Biochemist: A histidine lies among aromatic and basic side chains in the strands of this site. The target is RNA 2',3'-cyclic phosphodiesterase from Oceanospirillales: MEIRAFFALALPDAVARWLADHADNLCQYDKHVEVNWVDSESYHLTLCFLGDVSLGQIDRLEAIARAKLADVNSFQVHVNTADYYPISKQLAVVAALSPQDEALSRLNRLMMEIALEAGIEFEEEHFKPHITLGRLPAKNRFIPPQDWPELDLFSLADSVILFQSKPGERGSIYTPLFEISLQDMA

The starting design is a two-helix minibinder of 67 residues: HMLTRKERMKREFERQEDEFVAELEQFLEQLPENGGDPAFQAAFKQFMGEFLEFQDDLLMFVFAYEL

Predicted complex (target, then binder):
Amino acid sequence: MEIRAFFALALPDAVARWLADHADNLCQYDKHVEVNWVDSESYHLTLCFLGDVSLGQIDRLEAIARAKLADVNSFQVHVNTADYYPISKQLAVVAALSPQDEALSRLNRLMMEIALEAGIEFEEEHFKPHITLGRLPAKNRFIPPQDWPELDLFSLADSVILFQSKPGERGSIYTPLFEISLQDMA
Amino acid sequence: HMLTRKERMKREFERQEDEFVAELEQFLEQLPENGGDPAFQAAFKQFMGEFLEFQDDLLMFVFAYEL
Repeated sequence: MEIRAFFALALPDAVARWLADHADNLCQYDKHVEVNWVDSESYHLTLCFLGDVSLGQIDRLEAIARAKLADVNSFQVHVNTADYYPISKQLAVVAALSPQDEALSRLNRLMMEIALEAGIEFEEEHFKPHITLGRLPAKNRFIPPQDWPELDLFSLADSVILFQSKPGERGSIYTPLFEISLQDMA
Repeated sequence: HMLTRKERMKREFERQEDEFVAELEQFLEQLPENGGDPAFQAAFKQFMGEFLEFQDDLLMFVFAYEL
């Protein structure tokens, strides 16, 4: 039995609410209801996409992650822009973005090491921290990002979650499989 | 001309997207005649869930390898 999984940061409720308000402002420009806006309860920042994994690999992931993350300190993630990206000829996304910083980049590299040690074949060349807010057809025009309200907030990263992803009627359903708290302080 | 693993994965995602779009078009063609049928409605709902899940995978791939 295999399940679809990824490591991510969940967002504090206050941050998710601020992002939902930002998306609501953008939604007012979606006059033809062409954007499939993500439910704010599903907002997350993906650290490492694993694909289909076995239950045995999940057990190994948990054991290895608890050992390797034990001494990792919590940190602030700066979410300071939003933009949209053509993903394919059919799909574009609206995403909130975080600049690459050292703490977030180190965490991403550590998650990749954990995946490799658990026996998951994994190859990632880039890490672009993002939070998906909505999906739309790539052919459709949306207002230019220059005209969007400003976004400038900090999100505490204090735990790492392994999520299961399953299909749902309004988008994927994410179920936490395990959570590992990061340390407070130096 | 040899393709990298990343280029092969991208081509496979593009091929799968084309298949999903073609199947969507088939559902839309049947909708006027069959849209009230519970079996058709269930099949279409399942298809849309699979398509949305595929789009999530494609998004994760693009952010991991192209952006």

How are its variants judged?

Structural biologist: Every structure and outcome here is computed, not measured. That histidine is the target's H130, and the binder's second helix runs past it.

Biochemist: What does F to D at position 63 of the binder do?

Structural biologist: F63, on the second helix, nestles among the target's Y85, I87, V93, K128 and H130. The substitution is predicted to impair binding. No reliable bound arrangement emerges, perhaps because a carboxylate is costly to bury in this largely nonpolar pocket.

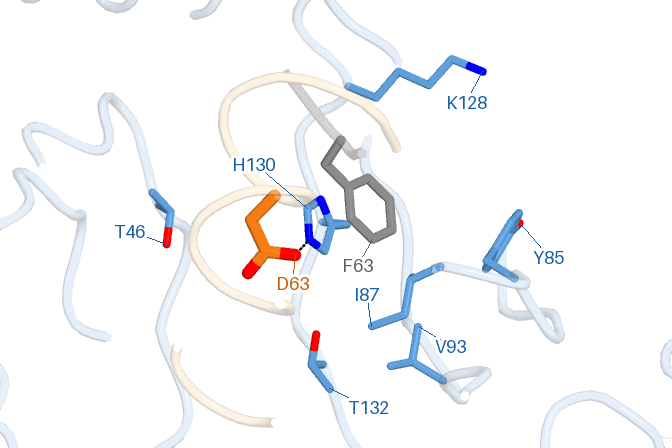
F to D at position 63, with the old side chain gray, the new one orange, and target residues including Y85, V93 and H130 blue. Dashes in these pictures mark polar contacts in a single prediction; the text counts only contacts that most of the models share.

Biochemist: And F to I at position 63?

Structural biologist: Replacing the same pocket-bound ring with isoleucine is also expected to hurt. Placement is again uncertain, suggesting that hydrophobicity alone is insufficient. The starting design remains the current lead.

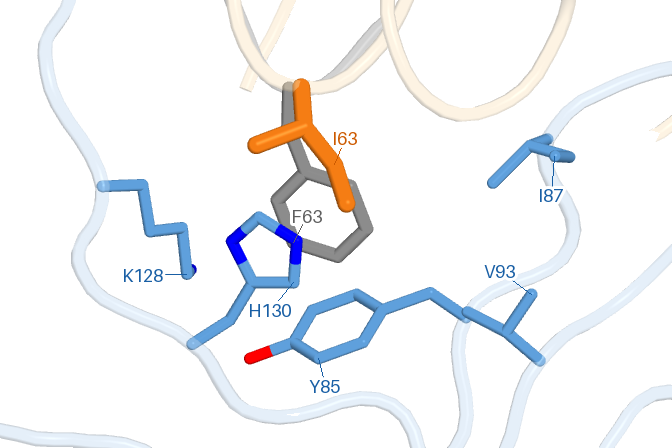
F to I at position 63, among target residues Y85, I87 and V93.

Biochemist: What about G to S at position 49 with L to T at position 59?

Structural biologist: On the second helix, G49 grazes the target's P167 and G168, while L59 meets its V93. Predicted affinity rises, making this candidate the current lead. Serine rests against target G168, and threonine keeps the V93 contact while hydrogen bonding to target R135. That bond may help, but neither substitution is isolated.

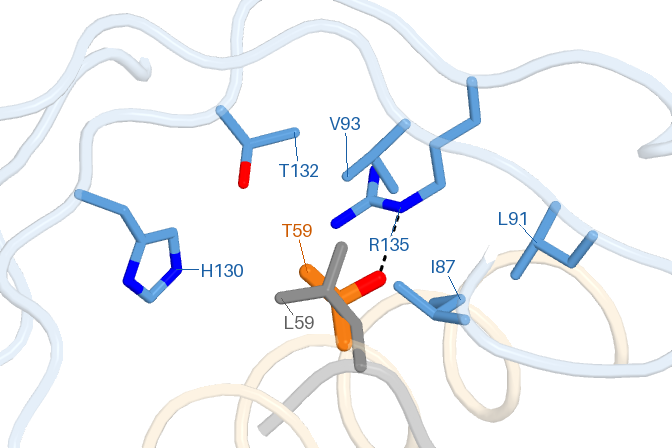
L to T at position 59, near target residues V93 and R135.

Biochemist: Suppose we combine K to H at position 6, M to V at position 60 and E to Y at position 66?

Structural biologist: M60 lies against the target's F6 and F49, whereas K6 and E66 only brush its E123 and H126, respectively. The predicted loss is large, with no dependable pose. Valine may be too short to reach those rings, though the other substitutions could contribute.

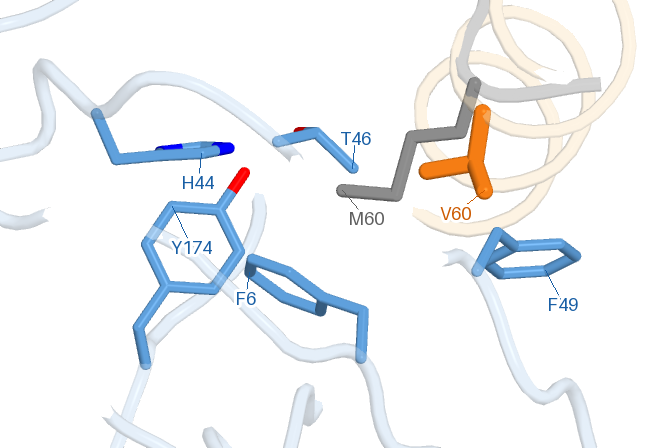
M to V at position 60, overlaid on the earlier design's pose beside target residues F6 and F49.

Biochemist: How does L to F at position 52 fare?

Structural biologist: L52 touches R170 and G171 in a target loop. The substitution is predicted to be harmless but no real help, so leucine stays. The ring also reaches target E169, while binder T59 loses its hydrogen bond to R135, and these effects may cancel.

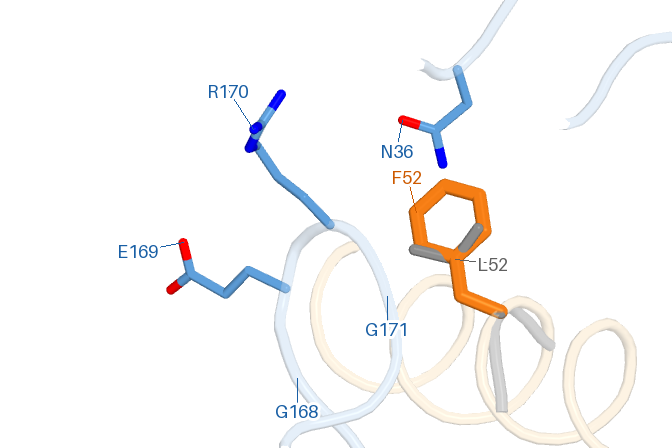
L to F at position 52, beside target residues E169, R170 and G171.

Biochemist: What about F to W at position 63?

Structural biologist: In the current lead, F63 contacts the target's Y85, V93, K128 and H130, with a backbone hydrogen bond to K128. Predicted affinity falls. Tryptophan reaches target A95 and hydrogen bonds to H130, but loses V93 and the backbone bond. The pocket seems best shaped for phenylalanine.

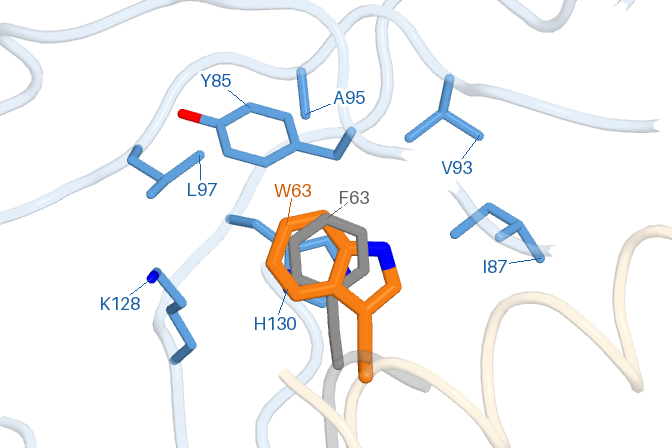
F to W at position 63, among target residues Y85, A95 and H130.

Biochemist: Take E to Y at position 17, S to G at position 49 and E to A at position 53.

Structural biologist: E17, on the first helix, hydrogen bonds to target S88 and touches Q90. S49 meets the target's G168, and E53 its K166 and P167. Together they are predicted to improve binding, and this becomes the current lead. Tyrosine keeps the glutamate's partners and lies against S88, while glycine makes little contact. Alanine sits against target P167 and G171, its backbone hydrogen bonding to S172. Smaller side chains may let that loop settle closer, but the credit cannot be divided.

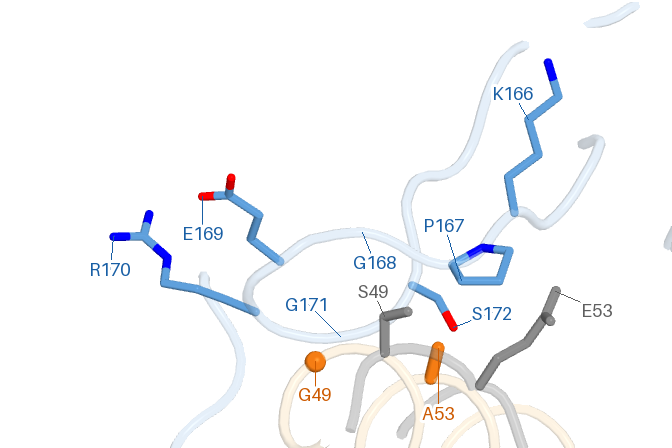
E to A at position 53 and S to G at position 49, along target residues K166 to S172.

Biochemist: And L to Q at position 52 with D to L at position 57?

Structural biologist: L52 now touches the target's N36, R135 and R170. D57 forms a salt bridge with target R4 and a hydrogen bond with S165. The pair is predicted to be harmful. Glutamine hydrogen bonds to N36, but leucine merely touches R4, so losing the aspartate's polar bonds is a plausible cause.

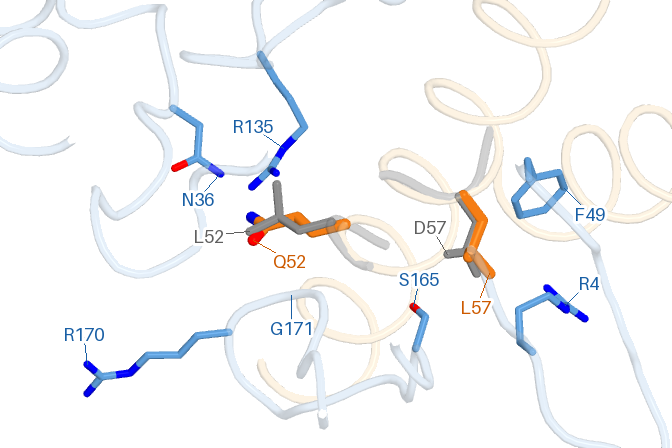
L to Q at position 52 and D to L at position 57, with target residues R4, N36 and S165.

Biochemist: What follows from R to K at position 5, E to Q at position 50 and Q to K at position 55?

Structural biologist: R5, early in the first helix, hydrogen bonds to the target backbone at L50, D52 and E121. Binder E50 skims target G168, and Q55 meets target L91. This candidate is a predicted loss. Contacts at positions 50 and 55 change little, but K5 misses D52, and binder Y17 loses its bond to S88. Lysine may lack arginine's spread of donors, though it is not tested alone.

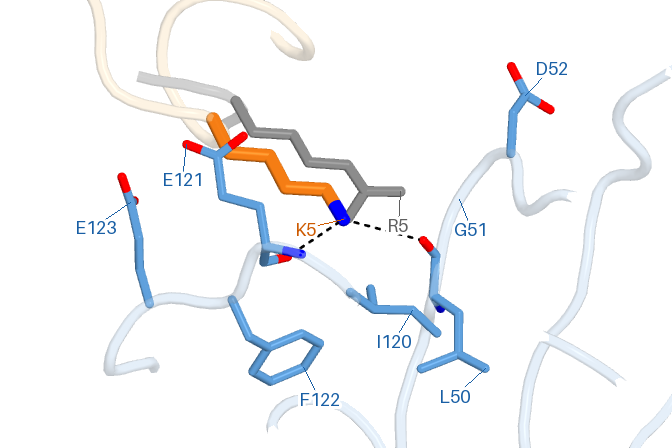
R to K at position 5, near target residues L50, D52 and E121.

Biochemist: How about F to M at position 13 with D to G at position 57?

Structural biologist: F13 lightly contacts the target's R4 and F49, while D57 holds its R4 and S165. Predicted affinity falls sharply. Methionine finds no steady partner, and glycine forfeits both polar bonds. Glycine may also loosen the helix, although the two substitutions cannot be separated.

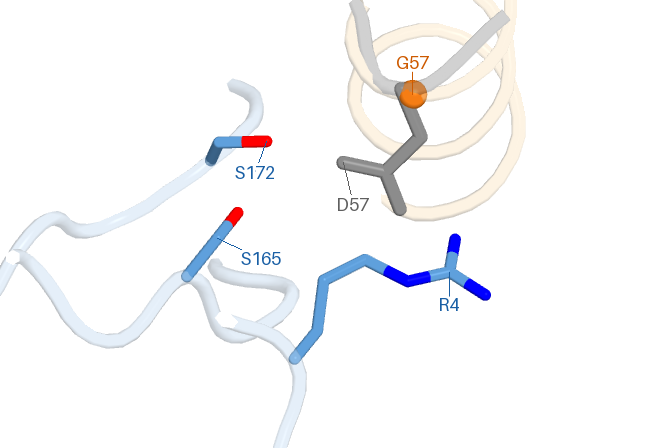
D to G at position 57, near target residues R4, S165 and S172.

Biochemist: What if F to D at position 63 comes with A to M at position 64?

Structural biologist: F63 fills its pocket, while A64 touches target E125 and pairs with the backbone of H126. The combination is expected to hurt greatly. Methionine reaches the target's C48, F49 and F122, but aspartate retains only H130. The vacated pocket probably outweighs any added contact.

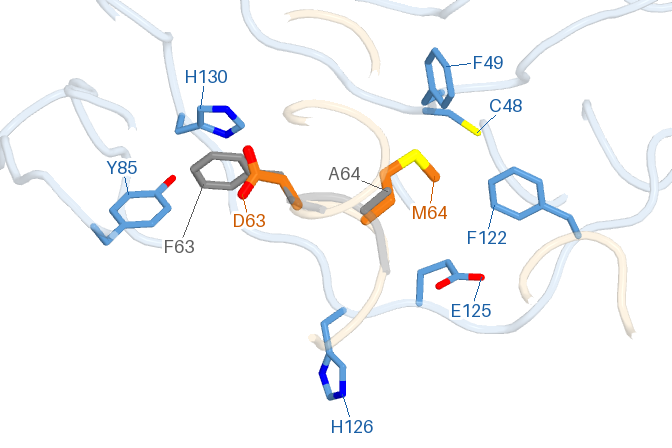
F to D at position 63 and A to M at position 64, with target residues F49, F122 and H130.

Biochemist: And R to A at position 5 alone?

Structural biologist: R5 grips the target backbone at L50, D52 and E121, and shortening it is predicted to impair binding. Alanine only touches E121, which suggests that the arginine's hydrogen bonds matter.

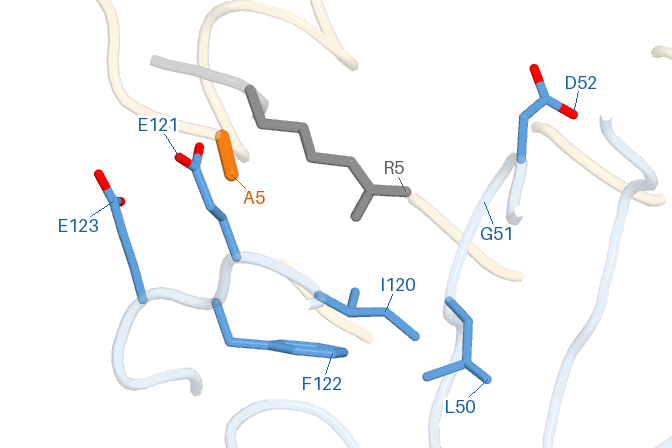
R to A at position 5, beside target residues L50, D52 and E121.

Biochemist: What does A to Q at position 64 do?

Structural biologist: A64 sits by the target's E125 and H126. The substitution is a predicted gain and joins the current lead. Glutamine trades those partners for target F49 and F122, hydrogen bonding to the F49 backbone. Its length probably reaches the rings, as methionine's does, while its amide adds a polar anchor.

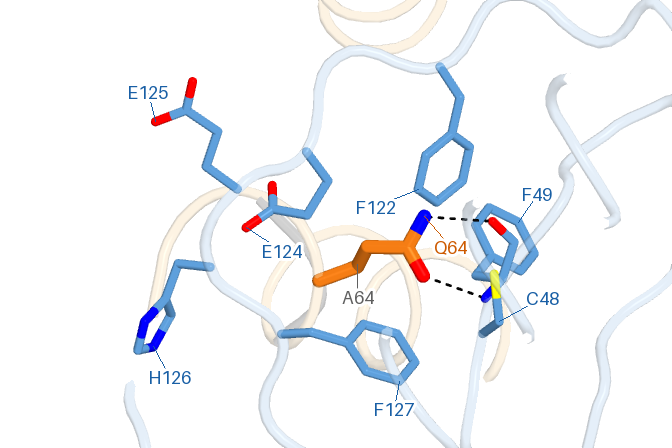
A to Q at position 64, near target residues F49, F122 and H126.

Biochemist: Consider D to E at position 57 with L to Q at position 67.

Structural biologist: D57 still bonds to target R4 and S165, and the binder's terminal L67 leans on target Y85. This candidate is predicted to be very harmful. Glutamate keeps the salt bridge and touches target F49 but loses S165. Glutamine leaves Y85 for the target's K128 and P86 backbone. Either loss may matter, but the contacts hardly explain so large a drop.

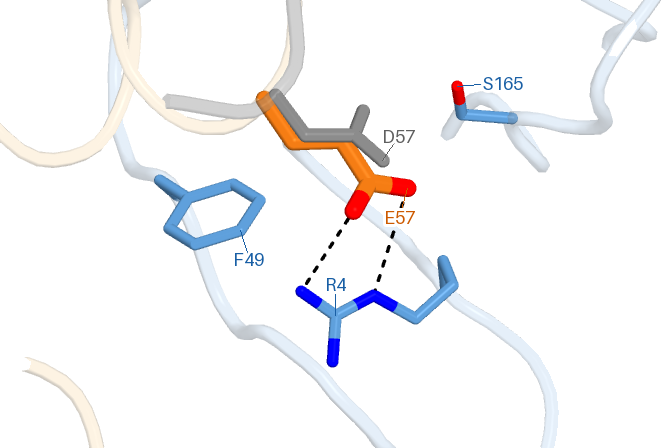
D to E at position 57, with target residues R4, F49 and S165.

Biochemist: And T to V at position 4 with Y to K at position 17?

Structural biologist: T4, just before the first helix, touches target E123, and Y17 engages target S88 and Q90. The pair is expected to hurt. Valine makes no lasting contact and lysine scarcely reaches Q90, so either could weaken the first helix's hold.

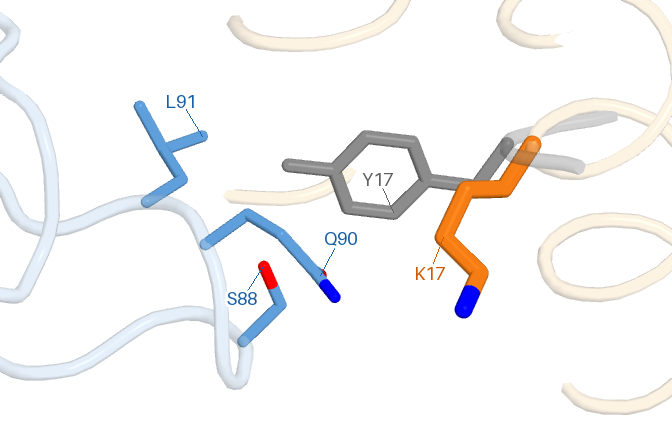
Y to K at position 17, near target residues S88, Q90 and L91.

Biochemist: Which candidate ranks highest overall?

Structural biologist: The one carrying Y17, A53, T59 and Q64, with position 49 back to glycine. It is predicted to bind far better than the start, with a confidently modelled interface: HMLTRKERMKREFERQYDEFVAELEQFLEQLPENGGDPAFQAAFKQFMGEFLAFQDDLTMFVFQYEL

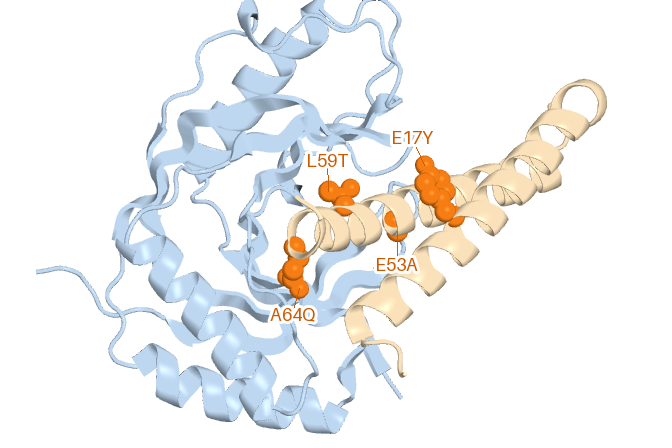
The whole complex, with the target pale blue, the binder pale orange and side chains differing from the start as orange spheres.

Biochemist: So what does this target want from a binder?

Structural biologist: Single substitutions give the clearest evidence. The predictions favor phenylalanine at binder position 63 for the pocket beside target H130, arginine at 5 for the target backbone, and glutamine at 64 for target F49 and F122. Position 52 accepts leucine or phenylalanine.

Less certainly, because they are varied in groups, the predictions favor the binder's D57 for bonding to target R4 and S165, and its long M60 against target F6 and F49. The same goes for tyrosine at 17 near target S88, a small alanine at 53 near target G171, and threonine at 59 against target V93. They argue against making position 63 charged, branched or bulkier, shortening R5, or exchanging D57, perhaps even for glutamate.